The target was a NUDIX domain-containing protein from Macrococcus, possibly a single domain of it. Its site spanned strands, loops and part of a helix, combining a hydrophobic patch with many charged residues. The binder was an antibody Fv.

Target sequence: MIWNGVSAIVIKNSKLLIVKSKSENKWSIPTGGIEAGESKEEALVREVHEETGYKVNIIRHVKQMKKKVKEYDVTVDYFYCNIIGGQLEIIDPDNEIAQVKWIEKDEYNKLNWLYPEDKEMIFNYL

Starting binder: VH: QVQLVQSGAEVKKPGASVKVSCKAFYYRFTALFIHWVRQAPGQGLEWVGWINPYDGETRYAQKFQGRVTMTRDTSISTAYMELSRLRSDDTAVYYCARSLSVFIGAFASWGQGTMVTVSS VL: DIQMTQSPSSVSASVGDRVTIACQASQYVDYFLNWYQQRPGKAPQLLIYKTSDLASGVPSRFSGSGSGTDFTLTINSLQPEDFATYYCQQDDSTPLTFGGGTKLEIK

Co-folded model of the target and the binder:
Amino acid sequence: MIWNGVSAIVIKNSKLLIVKSKSENKWSIPTGGIEAGESKEEALVREVHEETGYKVNIIRHVKQMKKKVKEYDVTVDYFYCNIIGGQLEIIDPDNEIAQVKWIEKDEYNKLNWLYPEDKEMIFNYL
Amino acid sequence: QVQLVQSGAEVKKPGASVKVSCKAFYYRFTALFIHWVRQAPGQGLEWVGWINPYDGETRYAQKFQGRVTMTRDTSISTAYMELSRLRSDDTAVYYCARSLSVFIGAFASWGQGTMVTVSS
Amino acid sequence: DIQMTQSPSSVSASVGDRVTIACQASQYVDYFLNWYQQRPGKAPQLLIYKTSDLASGVPSRFSGSGSGTDFTLTINSLQPEDFATYYCQQDDSTPLTFGGGTKLEIK
Repeated sequence: MIWNGVSAIVIKNSKLLIVKSKSENKWSIPTGGIEAGESKEEALVREVHEETGYKVNIIRHVKQMKKKVKEYDVTVDYFYCNIIGGQLEIIDPDNEIAQVKWIEKDEYNKLNWLYPEDKEMIFNYL
Repeated sequence: QVQLVQSGAEVKKPGASVKVSCKAFYYRFTALFIHWVRQAPGQGLEWVGWINPYDGETRYAQKFQGRVTMTRDTSISTAYMELSRLRSDDTAVYYCARSLSVFIGAFASWGQGTMVTVSS
Repeated sequence: DIQMTQSPSSVSASVGDRVTIACQASQYVDYFLNWYQQRPGKAPQLLIYKTSDLASGVPSRFSGSGSGTDFTLTINSLQPEDFATYYCQQDDSTPLTFGGGTKLEIK
């Protein structure tokens, strides 16, 4: 099975935008699946808006991760983004986001991360 | 709160078919797989299969291959399980359940169950 | 297919006791092992996923451990509401399979 996703690294005032999942009660950067007919960039902007209420533009593509999770061939594209509008509002049509937060560098390693394999790479932007 | 609401109990004769519905509320229906699990009276849990509501892809346990068909109608956020050529050992409560996330097949949300009784 | 074997099939215990329930997979399932509680006449409820992660709202007296093929559910300081049937389930590969269940009864 194939799953393609996008993840947003959003930094403002030396703080990272993160979201907490309802299902696993763990933190991640804004992340979601690419829908049919969407580009990666469209999916990223949509996911950040749905999960956090913020509007972003993409500064650059950071990396692509490929891995196998059970039966899934998973591909995730990571983007570094700027806030260009919006305000904190969990729209969340998937009903999966419990909380949205801006965190500083010293809080980063104290949190329970949904994807621990991403921690070091993301930390480098703080 | 995520909620799955199933159709009501059914009584069928051997050789008939049954179609159970499962309506999803309070999340994007196409985002996660719907699983079907059954439990015969006084027995354990048995996985029947899953459907991906996004594209309609299905996978069934081998013992149900050829007798089960899972479908969905995304316009009403509803999944269906149809079991044909019923026999008395198909008597069970049939549950729909949603997986916890895309990659975790733990079932955090369950329908209330639909009793299907097969008797002559 | 991965067969899940639970033991014991039933256990009698008192409020305040510590109970352990074992689950063994016929093949390696990594950490993809989940636990459910089912009260009579009700749908199962998720307790633990990925071997040791507590589901939302589950009390900390429940814990899970293990890896690979051998897994344990532990209930510390049993409460009256804990008397139910418990099932393990693997989600490493389809068909998803459940253990036979363990009925926990009041002594």

All structures and binding outcomes were computed, not measured. Numbering runs sequentially along each chain; H: and L: mark the binder's heavy and light chains, and unprefixed residues belong to the target.

## Round 1: H:R28K and H:F103V

Two residues were swapped together. H:Arg28 in CDR-H1 had formed salt bridges with Glu35, Glu50 and Asp94, while H:Phe103 in CDR-H3 had nestled against Trp3, Val69, Tyr72 and Val74. The variant was predicted to fall far short of the starting binder, which remained the working design. No reliable pose emerged. Lysine probably bridged fewer acids and valine filled less of the hydrophobic patch, but their effects could not be separated.

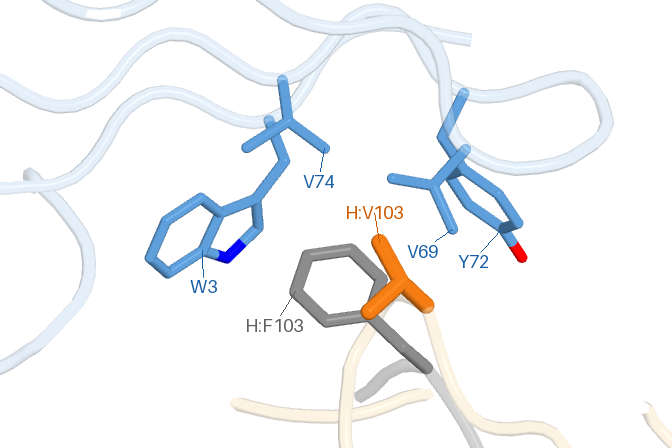
H:F103V beside Trp3, Val69, Tyr72 and Val74, with the old side chain gray, the new one orange and target residues blue. In every panel, a dashed line is a polar contact in that particular model; the text follows the consensus of the predictions, so the two can differ.

## Round 2: H:F33Y

This swap added a hydroxyl to H:Phe33, a CDR-H1 ring resting on Met1. Weaker binding was computed, and the swap was dropped. The complex could not be modelled with confidence, leaving the cause unclear.

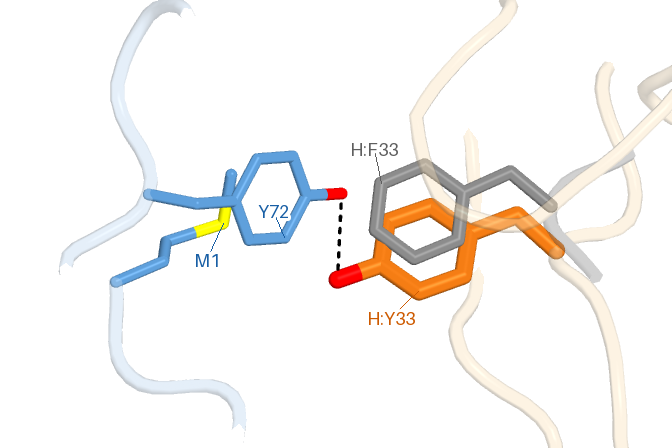
H:F33Y with Met1 and Tyr72.

## Round 3: H:Y26E

Glutamate replaced H:Tyr26 in CDR-H1, which had made a backbone hydrogen bond to Asn95. The predicted consequence was impaired binding, so tyrosine stayed. The new geometry was uncertain, but a negative charge may have been unwelcome near the acidic loop containing Asp94.

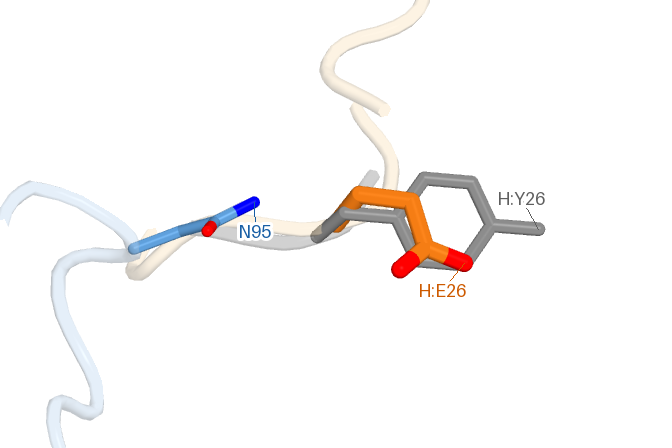
H:Y26E with Asn95.

## Round 4: H:R28D

This swap reversed the charge of H:Arg28, which had bridged three acids and lain against Pro93, with Arg46 nearby. Put simply, the binder was predicted to stick far less tightly, and arginine was kept. Although no dependable pose was obtained, aspartate probably turned attraction to Glu35, Glu50 and Asp94 into repulsion that Arg46 could not offset.

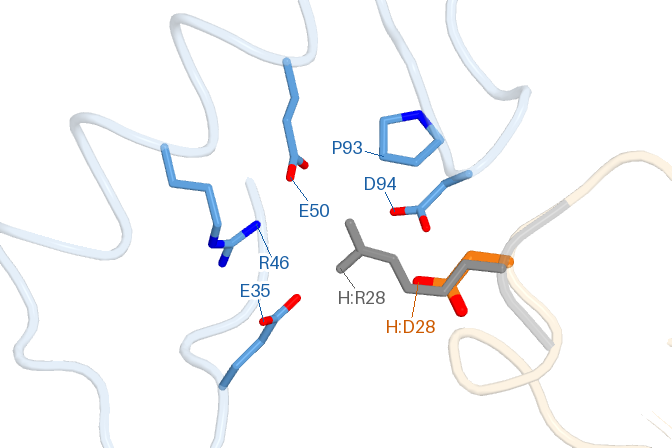
H:R28D laid onto the earlier design's pose, with Glu35, Arg46, Glu50, Pro93 and Asp94.

## Round 5: H:S101G

Glycine replaced H:Ser101 in CDR-H3, which had only grazed Glu24. With this swap applied, predicted binding went down, and serine stayed. The variant could not be placed reliably. Glycine may have loosened the loop that presented H:Val102 and H:Phe103 to the hydrophobic patch.

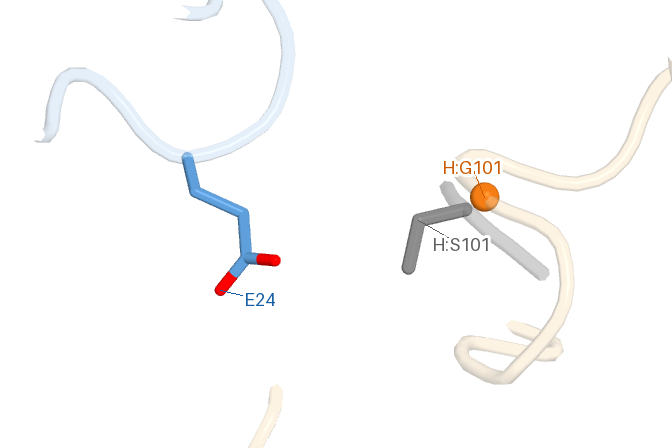
H:S101G with Glu24.

## Round 6: H:Y26G and H:Y54L

Two tyrosines were replaced: H:Tyr26, with its backbone bond to Asn95, and H:Tyr54 in CDR-H2, which had hydrogen-bonded to the backbone of Ala36. This binder was expected to engage less tightly than the working design and was set aside. Its pose was unresolved. Leucine's lack of a hydroxyl or glycine's flexibility could have been responsible.

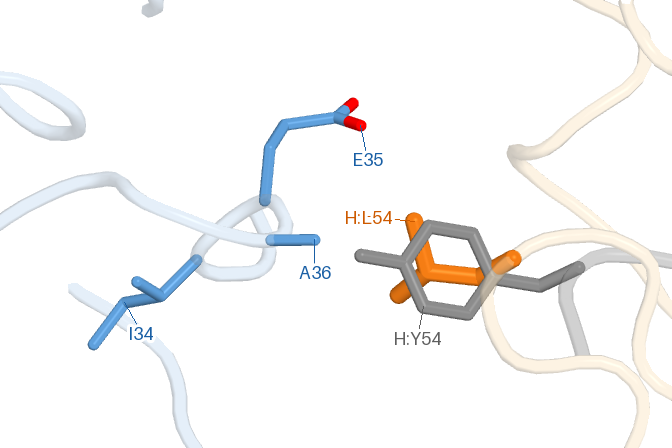
H:Y54L with Ile34, Glu35 and Ala36.

## Round 7: L:F32W

Tryptophan replaced L:Phe32 in CDR-L1, which had leaned on Lys70. The variant far outperformed the working design in predicted binding and took its place. L:Trp32 kept the Lys70 contact and also reached Val69, so its larger ring probably buried more nonpolar surface at the edge of the hydrophobic patch.

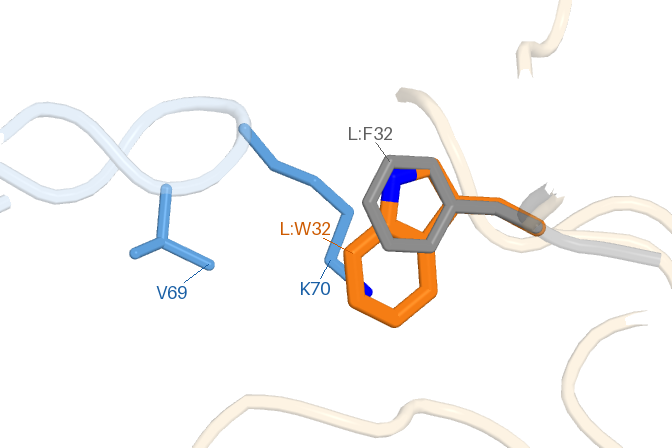
L:F32W with Val69 and Lys70.

## Round 8: H:F33Y

H:Phe33, still against Met1, was again swapped for tyrosine, now alongside L:Trp32. Computed binding was essentially unaltered, and phenylalanine was retained. H:Tyr33 hydrogen-bonded to Tyr72 in place of the Met1 packing, perhaps an even trade. The contrast with round 2 suggested that the swap's effect depended on the surrounding design.

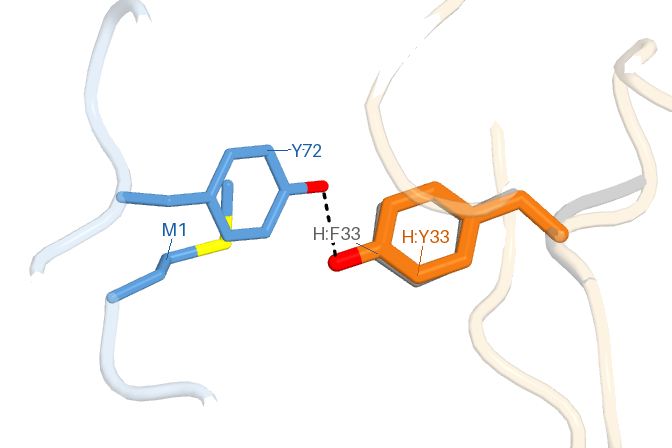
H:F33Y beside Met1 and Tyr72.

## Round 9: L:D91Y

Tyrosine replaced L:Asp91 in CDR-L3, which had held Lys70 through a salt bridge and a backbone hydrogen bond. A large impairment followed in the prediction, so aspartate stayed. No trustworthy pose was found, but the swap removed a countercharge for Lys70 and may also have crowded it with a bulky ring.

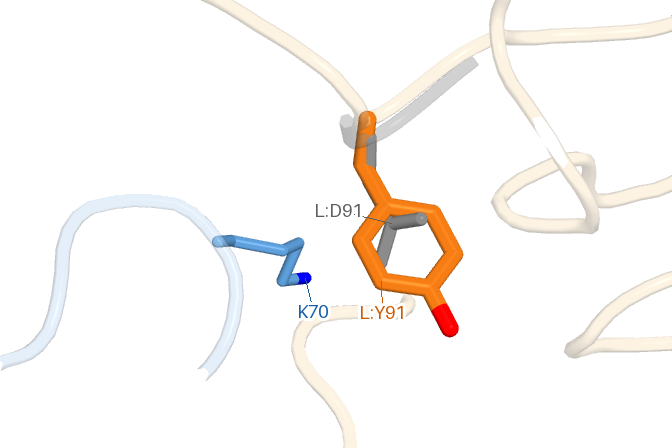
L:D91Y laid onto the earlier design's pose, with Lys70.

## Round 10: H:G105D

Aspartate replaced H:Gly105 in CDR-H3, which had made only glancing contact with Lys70. The swap made the modelled binder stick more tightly and joined the working design. H:Asp105 formed a salt bridge with Lys70, probably helping by giving that lysine a second acidic partner alongside L:Asp91.

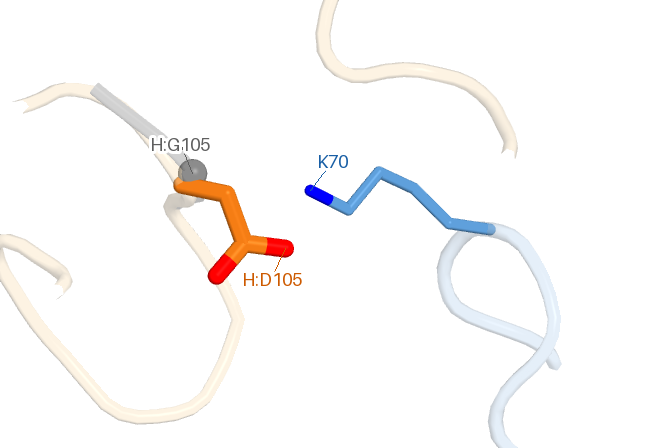
H:G105D with Lys70.

## Round 11: H:F33Y and H:I104R

These swaps altered H:Phe33, which now only brushed Tyr72, and H:Ile104 in CDR-H3, which lay against Glu24. With both applied, predicted binding fell, and neither was kept. H:Tyr33 made only marginal contact with Met1 and Tyr72. Glu24 gained a salt bridge from H:Arg104 and a hydrogen bond from H:Ser101, but lost its bridge to L:Lys50 in CDR-L2. That exchange may have been costly, though this round isolated neither swap.

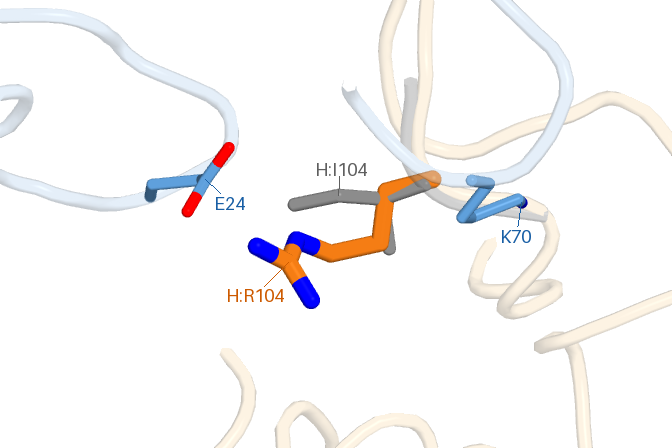
H:I104R with Glu24 and Lys70.

## Round 12: H:I104R

H:Ile104, lying against Glu24, was next swapped alone. The binder was predicted to engage less tightly than the working design, so isoleucine stayed. H:Arg104 again paired with Glu24 at the expense of L:Lys50, while H:Ser101 hydrogen-bonded to Glu24 and framework residue L:Tyr49 to its backbone. Arginine apparently gave up isoleucine's packing to compete for an acid that already had a partner, and the extra hydrogen bonds did not compensate.

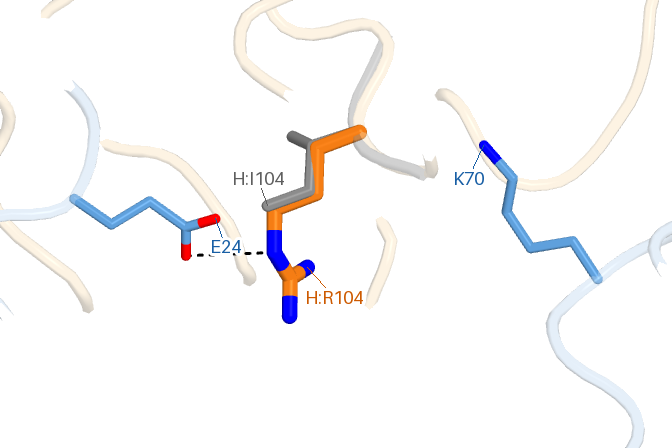
H:I104R beside Glu24 and Lys70.

## Round 13: H:S101K

Lysine replaced H:Ser101, which had lightly touched Ser23 and Glu24. The variant underperformed the working design in predicted binding and was dropped. H:Lys101 hydrogen-bonded to Ser21, pressed against Glu24 and formed salt bridges with Glu24 and Glu96, while H:Ile104 lost its packing against Glu24. That loss, and the cost of stripping water from a charged group, may have outweighed the new bonds.

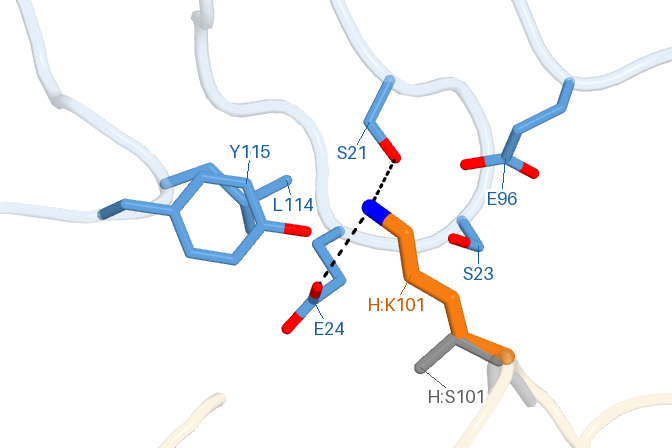
H:S101K with Ser21, Ser23, Glu24, Glu96, Leu114 and Tyr115.

## Round 14: H:Y26Q and H:S101H

These swaps changed H:Tyr26, backbone-bonded to Asn95, and H:Ser101, at the fringe of Ser23 and Glu24. Much weaker binding was computed, and both were discarded. H:Gln26 preserved the backbone bond, while H:His101 settled against Glu96. A bulky ring disturbing CDR-H3 was a plausible cause, but neither swap was tested alone.

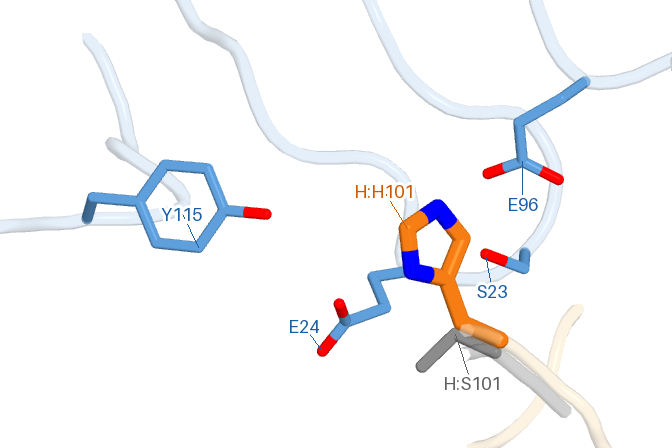
H:S101H with Ser23, Glu24, Glu96 and Tyr115.

## Round 15: H:D105T

Threonine replaced H:Asp105, a salt-bridge partner of Lys70. The predicted result was impaired binding, and aspartate remained. H:Thr105 scarcely reached the lysine, much like the original glycine, which suggested that this position benefited from negative charge more than from simply having a side chain.

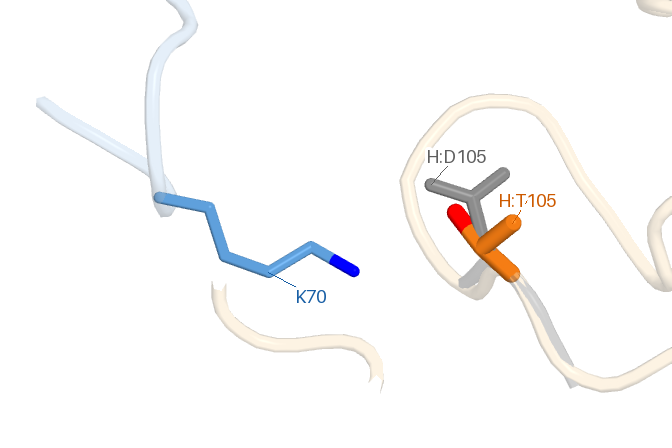
H:D105T with Lys70.

## Round 16: H:Y26A

This swap removed the ring of H:Tyr26, whose backbone bonded to Asn95. The binder was predicted to stick about as before, and the working design was unchanged. H:Ala26 made the same backbone bond, implying that the ring contributed little.

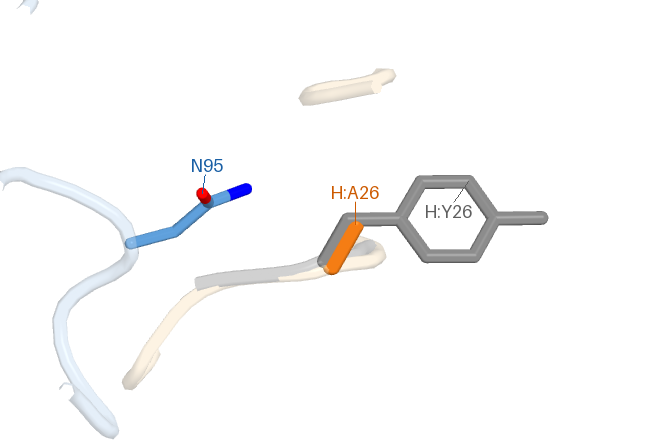
H:Y26A with Asn95.

## Round 17: H:A31S and H:S101T

These swaps enlarged H:Ala31 in CDR-H1, which had skimmed Asp94, and H:Ser101, in faint contact with Ser23 and Glu24. With both applied, predicted binding went up, and the pair was adopted. H:Ser31 hydrogen-bonded to Asp94, and H:Thr101 fitted against Glu24. The added hydroxyl and methyl groups probably closed small gaps without displacing neighbours, although neither could be credited separately.

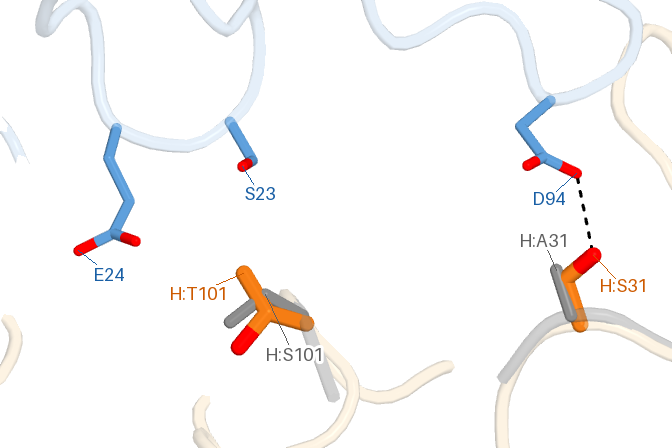
H:S101T and H:A31S with Ser23, Glu24 and Asp94.

## The resulting design

The best design carried L:F32W, H:G105D, H:A31S and H:S101T. Its interface was modelled with confidence, and it was predicted to bind far better than the starting binder.

Final binder: VH: QVQLVQSGAEVKKPGASVKVSCKAFYYRFTSLFIHWVRQAPGQGLEWVGWINPYDGETRYAQKFQGRVTMTRDTSISTAYMELSRLRSDDTAVYYCARSLTVFIDAFASWGQGTMVTVSS VL: DIQMTQSPSSVSASVGDRVTIACQASQYVDYWLNWYQQRPGKAPQLLIYKTSDLASGVPSRFSGSGSGTDFTLTINSLQPEDFATYYCQQDDSTPLTFGGGTKLEIK

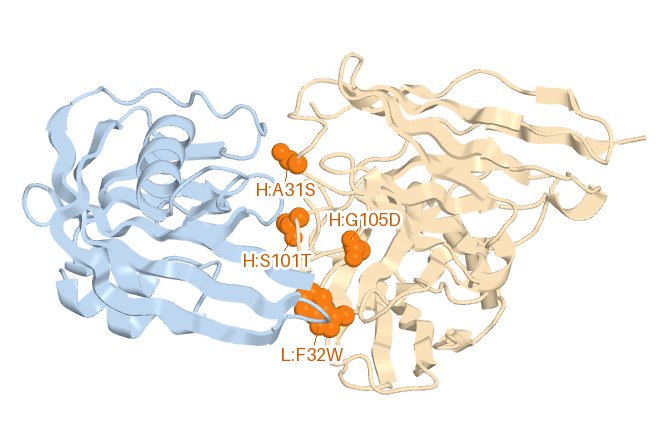
The whole final complex, with the target pale blue, the binder pale orange and side chains that differ from the start as orange spheres.

## What the target favored

The predictions favored three anchors. Arginine at H:28 met the acidic cluster of Glu35, Glu50 and Asp94. Phenylalanine at H:103 covered Trp3, Val69, Tyr72 and Val74, though it was never varied alone. Around Lys70, aspartates at L:91 and H:105 supplied countercharge, while tryptophan at L:32 extended the packing to Val69.

Between these anchors, the models preferred serine at H:31 and threonine at H:101, tested as a pair, and isoleucine at H:104, which left Glu24 paired with L:Lys50. Position H:26 bonded through its backbone and tolerated alanine, and tyrosine at H:33 offered no advantage over phenylalanine.

The predictions argued against acids at H:26 or H:28, removing either acid beside Lys70, glycine or large side chains at H:101, and arginine at H:104. Around Glu24, new salt bridges that displaced existing contacts came with weaker predicted binding.